Biochemist: The target is a bacterial SnoaL-like domain-containing protein. Its site combines a hydrophobic patch on a helix with polar and charged residues on nearby strands and loops. The binder is a nanobody, numbered sequentially along its chain.

Target: MKKLLICTAVSASMALSGCQTASAEAGRNQTVAQAAVQTQVERNKANALAFYEMAFNRHKVQEATEKYVGEPYLQHNPDVADGGQAFIDAFVPFLNKHPKSKAEIKRVMADGDLVMLHVHSTMDEKDRGEAVVDIFRFDENGKIVEHWDVIQQVPEKTASGRSMF

Starting nanobody: EVQLVESGGGVVQPGGSLRLSCAASGFTSVSASYYWYRQAAGIERELIARINRFGTAEYVDSVKGRFTISRDNSENTMYLQMNSLRAEDTGLYYCAKDTRIPTAGGDPYIWGQGTLVTVSS

The two are predicted to dock like this:
């Protein structure tokens, strides 16, 4: 009993020390990986904001697409085909017809490789506009490779009395 | 509340032209699509033309090249130019608009009352 207990205690101490060392390295590796993911998240948020401002407020759709949109570009909006060129072909003529079109970003959220923008979009200063949620997926290089949106009209009055924003 | 009102229907000879209008009263989203449907007697409504917010139009084969759909977002109005009209174009023409909230019974569209087009041969 005492000889077996002494051997077990020595092994347990070495095993506990080894487990503590492996656990500390595993904990440190998780912390490094978590920081790297957070850095990518902040870059993706910055890129989504910069893309949106350049395309929809400065009406520099070609430049914004060339800088921020990668390949593939998978499109889920029912009116726009896949790819950066299809986005350009749709929005350049549209924004030319609506030169006062603006997009006010109300909220930005990110999780993993997704960034979501909550936006008040208007054609001009007289337009009540639309509430838009845009969702962008980013690749490892901070390029947009997938897009979804949902769009709701902004009414004159809401049931709650609060603005949609 | 959005309401759609069609106008411009009437009686016309074969080979003639008509221009239909669809005026939306109330606020409408620029992103929503507009549609023209027609209904001949004893037949279900058929989609004939669609236009999205970018002005991209789609037509059924029976009207392609003869009908032109257009929209003016600043006036909340959609148009159907109908040229080279034929007797088979006779029917009740409805405009419809895509909604963000389905109506009761699951219909995704707001519908106008219809405007009658008669092509007498």
């Amino acid at each position: 009993m005492k000889k077996l207990l002494i051997c077990t205690a020595v092994s347990a101490s070495m095993a506990l020390s080894g487990c503590q060392t492996a656990s500390a390295e595993a904990g440190r590796n998780q912390t490094v990986a978590q920081a790297a993911v957070q850095t990518q998240v902040e870059r993706n948020k910055a890129n989504a904001l910069a893309f949106y401002e350049m395309a929809f407020n400065r009406h520099k759709v070609q430049e914004a697409t060339e800088k921020y949109v990668g390949e593939p570009y998978l499109q889920h909006n029912p009116d726009v085909a896949d790819g950066g060129q299809a986005f350009i072909d749709a929005f350049v003529p549209f924004l030319n017809k609506h030169p006062k079109s603006k997009a006010e970003i109300k909220r930005v959220m990110a999780d993993g490789d997704l960034v979501m923008l909550h936006v008040h979009s208007t054609m001009d200063e007289k337009d009540r506009g639309e509430a838009v949620v845009d969702i962008f997926r980013f690749d490892e290089n901070g390029k947009i490779v997938e897009h979804w949106d949902v769009i709701q009209q902004v009414p004159e009055k809401t049931a709650s009395g609060r603005s949609m924003f | 509340e959005v309401q759609l009102v069609e106008s411009g229907g009437g009686v016309v000879q074969p080979g003639g032209s008509l221009r239909l209008s669809c005026a939306a009263s109330g606020f409408t989203s620029v992103s929503a699509s507009y549609y023209w449907y027609r209904q001949a007697a004893g037949i279900e409504r058929e989609l004939i033309a669609r236009i999205n917010r970018f002005g991209t139009a789609e037509y059924v084969d029976s009207v392609k090249g003869r009908f032109t759909i257009s929209r003016d977002n600043s006036e909340n109005t959609m148009y159907l130019q109908m040229n080279s009209l034929r007797a088979e174009d006779t029917g009740l023409y409805y405009c419809a608009k895509d909604t963000r909230i389905p109506t009761a019974g699951g219909d995704p569209y707001i519908w106008g009352q219809g405007t009658l087009v008669t092509v007498s041969s």

Structural biologist: Every structure and effect on binding here is a computed estimate, presumably reasonable but not measured. Each round makes a change to the template, meaning the best design so far.

Biochemist: What does R53->N do in the nanobody's CDR2?

Structural biologist: It is predicted to destabilize the complex greatly. R53 lies against target F91 and F94, whereas the variant cannot be placed reliably. Asparagine is probably too short and polar to replace arginine's long stem against those rings.

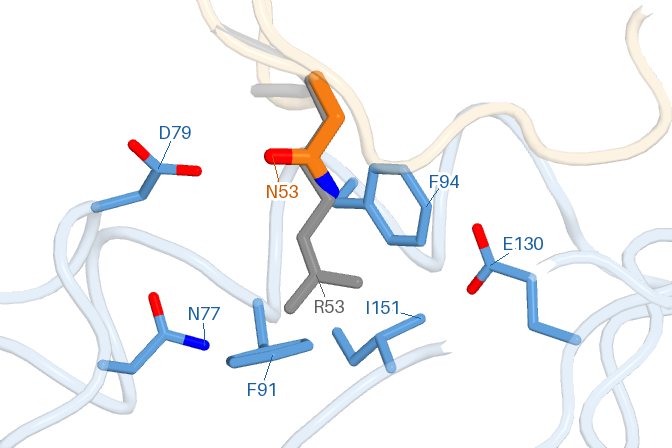
R53->N overlaid on the template's pose near target F91 and F94, with the old side chain gray, the new one orange and target residues blue. Only one of the repeated predictions is pictured each time, with dashes for its possible hydrogen bonds; the description keeps to bonds found in a majority of the models.

Biochemist: And S31->N, in CDR1?

Structural biologist: That is predicted to weaken binding. S31 hydrogen-bonds to target E130 through backbone and side chain, and touches target I151. With asparagine no dependable arrangement emerges, perhaps because its amide needs more room.

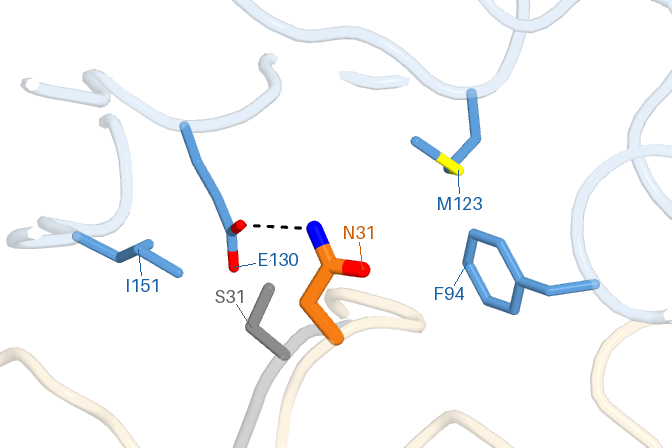
S31->N beside target E130 and I151.

Biochemist: What about S31->H?

Structural biologist: Histidine is also predicted to be harmful. The pose becomes uncertain, and with it the bonds to target E130. Both replacements are larger than serine, suggesting that a small hydroxyl suits this spot.

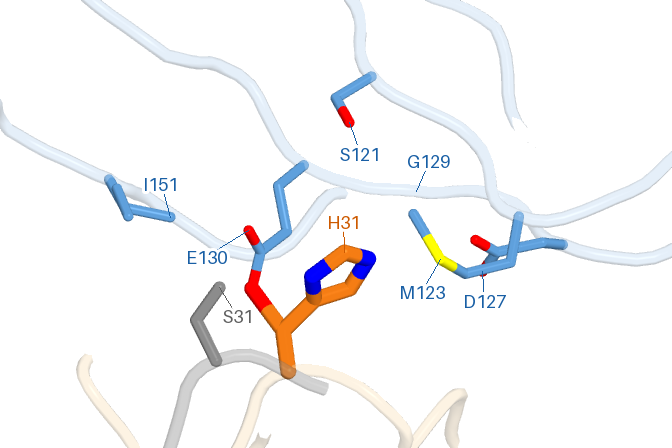
S31->H with target M123, E130 and I151.

Biochemist: How does N52->H fare in CDR2?

Structural biologist: It is predicted to weaken binding sharply. N52 rests against target D79, and the histidine variant finds no convincing placement. The ring may crowd that target loop.

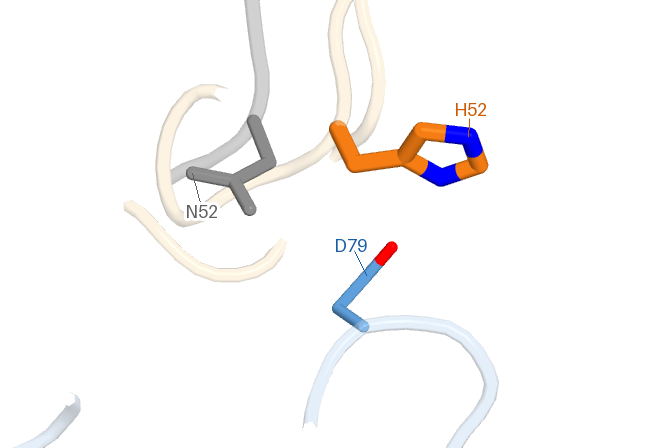
N52->H next to target D79.

Biochemist: What happens with R100->V in CDR3?

Structural biologist: The change is predicted to be harmless, with no real gain. R100 only grazes target I151, Q152 and Q153. Valine settles against Q153, and nanobody N73 meets target M123, but the template stays as it is.

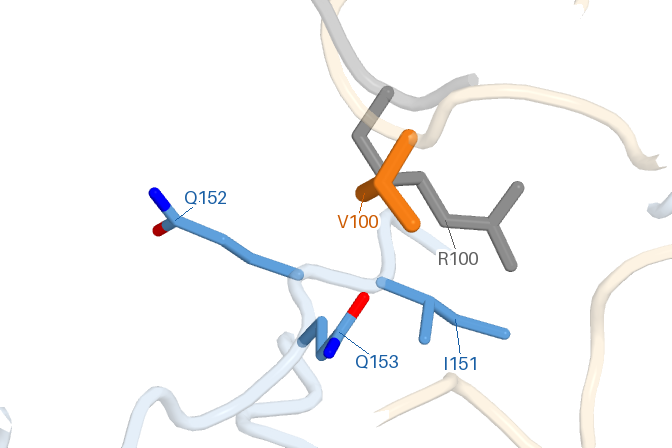
R100->V near target I151, Q152 and Q153.

Biochemist: And F54->V, in CDR2?

Structural biologist: This is predicted to be very harmful. F54 nestles among target D79, V80, A90, F91 and F94, while valine leaves the binding mode unresolved. A small branched group presumably cannot span that mostly hydrophobic patch.

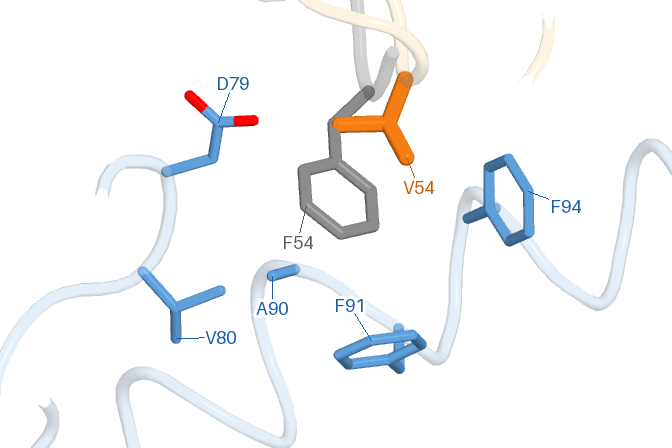
V54 from F54->V, overlaid on the template's pose among target V80, A90, F91 and F94.

Biochemist: What does V30->I do in CDR1?

Structural biologist: Predicted binding is about the same. Isoleucine keeps valine's contacts with target F94 and M123 and its backbone hydrogen bond to target E130, and also reaches target H98. The extra carbon seems tolerated, but V30 stays.

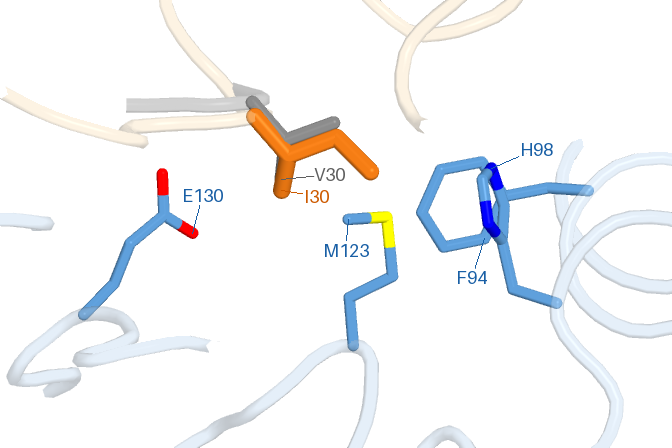
V30->I with target F94, H98, M123 and E130.

Biochemist: What about reversing a CDR2 charge with R50->D?

Structural biologist: It is predicted to be harmless, though it isn't carried forward. R50 forms a salt bridge with target D79, and aspartate has no lasting contact. That bridge apparently contributes little, as can happen when water competes for the charges.

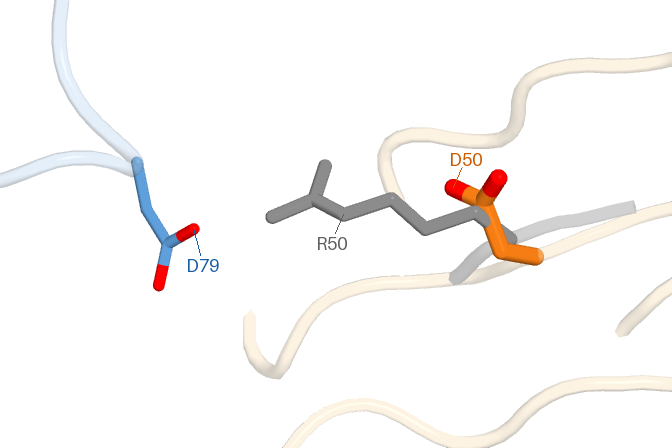
R50->D near target D79.

Biochemist: How does the round with R53->M go?

Structural biologist: Methionine is predicted to strengthen binding, and it enters the template. It keeps arginine's contact with target F94 but loses F91, while nanobody N73 now touches and hydrogen-bonds to target H98. A long, flexible side chain without a charge plausibly suits this aromatic surface.

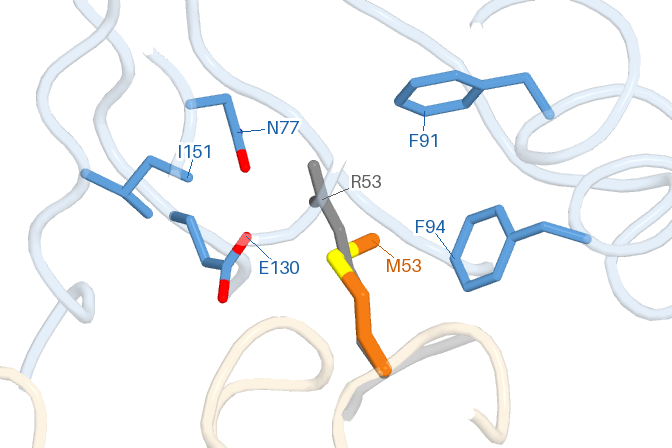
R53->M beside target F91 and F94.

Biochemist: And A104->S, in CDR3?

Structural biologist: It is predicted to be neutral, so A104 remains. Neither residue engages the target steadily, and a new contact between nanobody R100 and target Q152 brings no evident benefit.

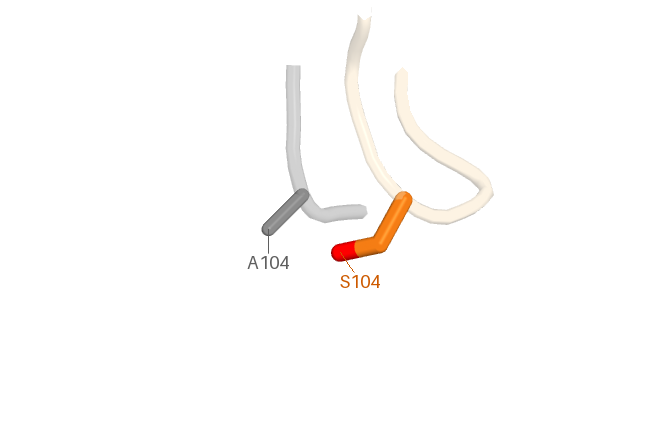
A104->S with the old binder overlaid on the new pose and no target residue close enough to draw.

Biochemist: What comes of G55->E in CDR2?

Structural biologist: It is predicted to stabilize the complex. Glycine has no persistent partner, whereas glutamate forms a salt bridge with target K97, the likely source of the gain. E55 joins M53 in the template.

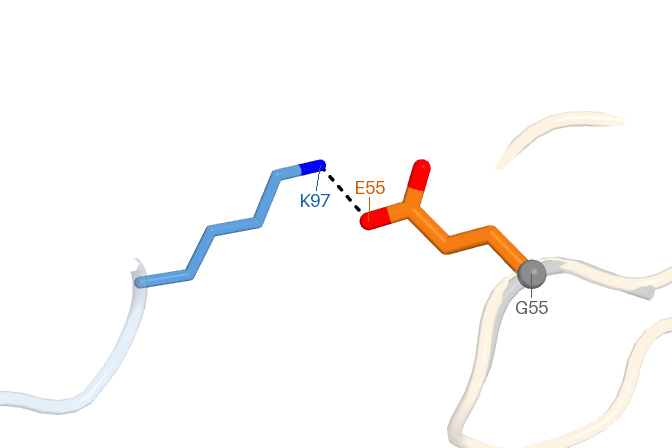
G55->E with target K97.

Biochemist: What about F54->K?

Structural biologist: Lysine is predicted to weaken binding severely. The ring's contacts around target V80, F91 and F94 give way to an unreliable pose. Even with target D79 nearby, burying a charge here is probably costly.

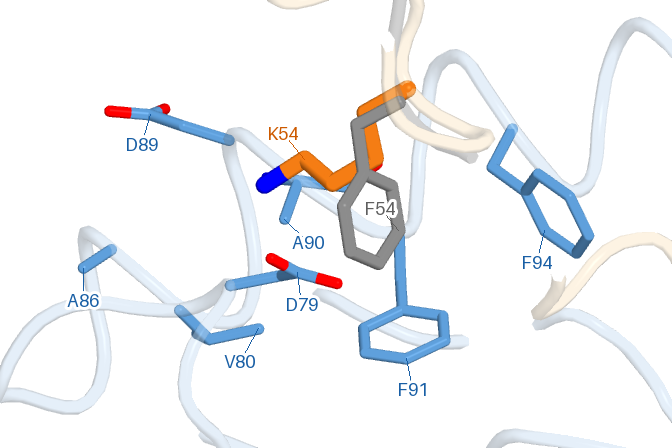
F54->K overlaid on the template's pose near target D79, V80, F91 and F94.

Biochemist: And T99->N, in CDR3?

Structural biologist: That is predicted to be helpful, and the template takes it on. T99 merely brushes target Q153, and asparagine holds no consistent contact, although nanobody P102 now leans on target Q152. The loop may shift, but the residue's own contacts don't explain the gain.

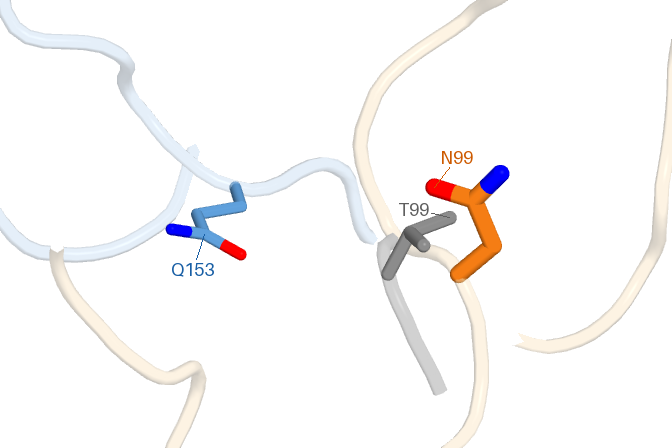
T99->N near target Q153.

Biochemist: How does F54->I compare with that template?

Structural biologist: It is predicted to destabilize the complex badly. Phenylalanine covers the patch around target F91 and F94, but isoleucine yields no trustworthy placement. Hydrophobicity alone seems insufficient without the broad, flat ring.

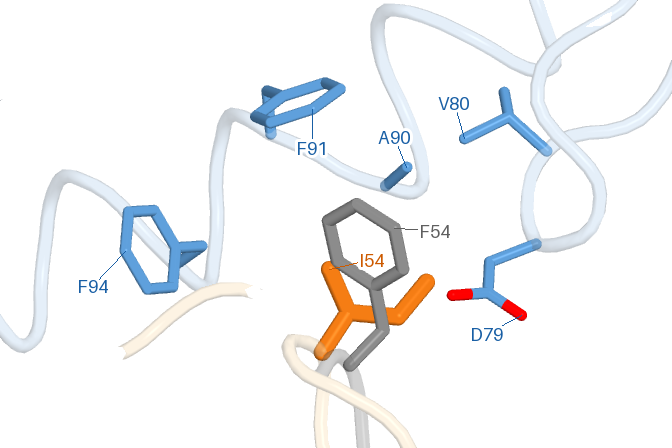
F54->I among target V80, A90, F91 and F94.

Biochemist: What does F54->E do?

Structural biologist: Glutamate is predicted to be very harmful. The aromatic packing goes, and no clear pose replaces it. A carboxylate would likely be ill-suited both to the nonpolar surface and to target D79.

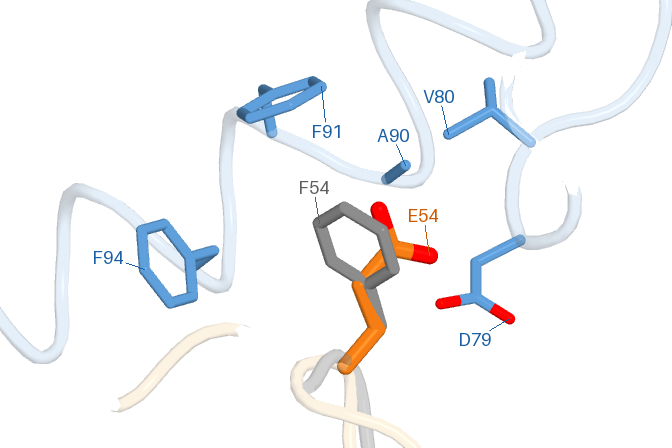
F54->E overlaid on the template's pose near target D79, F91 and F94.

Biochemist: And F54->M?

Structural biologist: This is predicted to weaken binding greatly. Methionine still touches target A90 and F91 but loses D79, V80 and F94. A slender chain appears to cover only part of what the ring does.

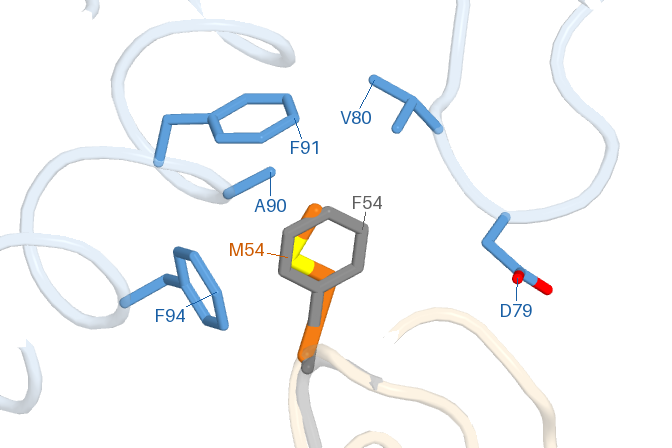
F54->M with target D79, V80, A90, F91 and F94.

Biochemist: What about M53->Y?

Structural biologist: Tyrosine is predicted to destabilize the complex strongly, so M53 stays. It retains the contact with target F94 and adds target D79, so lost contacts don't account for the result. Its rigid bulk may fit poorly where flexible methionine and arginine can adapt.

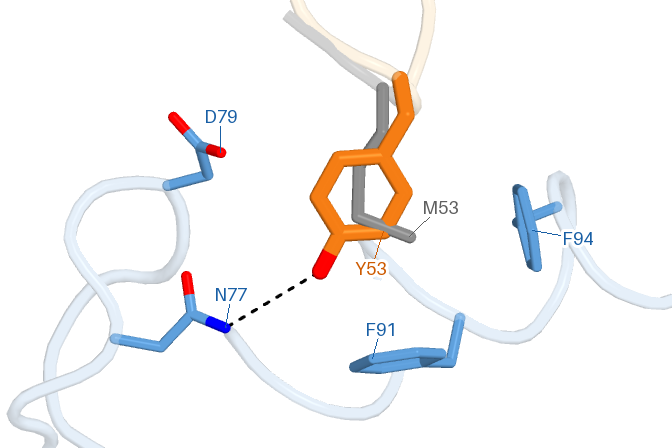
M53->Y near target D79, F91 and F94.

Biochemist: Which design ranks highest overall?

Structural biologist: The one carrying R53->M, G55->E and T99->N. It is predicted to bind far better than the start, with moderate confidence in the modelled interface.

Its sequence: EVQLVESGGGVVQPGGSLRLSCAASGFTSVSASYYWYRQAAGIERELIARINMFETAEYVDSVKGRFTISRDNSENTMYLQMNSLRAEDTGLYYCAKDNRIPTAGGDPYIWGQGTLVTVSS

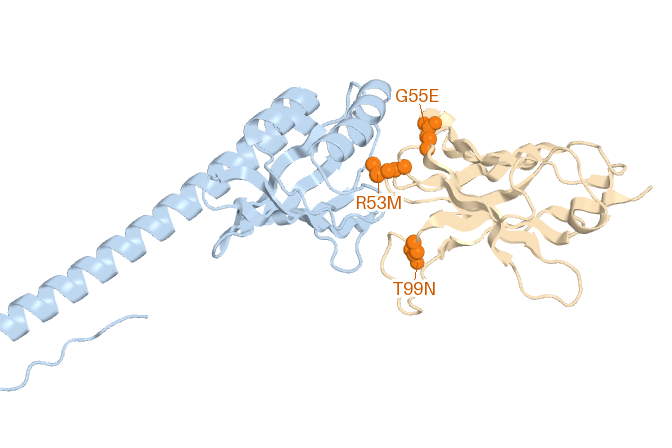
The whole final complex, with the target pale blue, the nanobody pale orange and the side chains from R53->M, G55->E and T99->N as orange spheres.

Biochemist: So what does this target want from a binder?

Structural biologist: In CDR2, the predictions favor phenylalanine at 54, spread over target V80, A90, F91 and F94. Beside it they favor flexible, uncharged M53 against target F94, acidic E55 opposite target K97, and compact N52 by target D79. In CDR1, they favor small S31 bonded to target E130, with valine or isoleucine at 30 against target F94 and M123. Nanobody F27 and S29 also line the interface, though no variant tests them.

In CDR3, N99 is preferred, perhaps indirectly, while positions 100 and 104 tolerate the changes tried, as does 50 in CDR2. The predictions argue against aliphatic or charged replacements for F54, asparagine or tyrosine at 53, histidine at 52, and larger side chains at 31.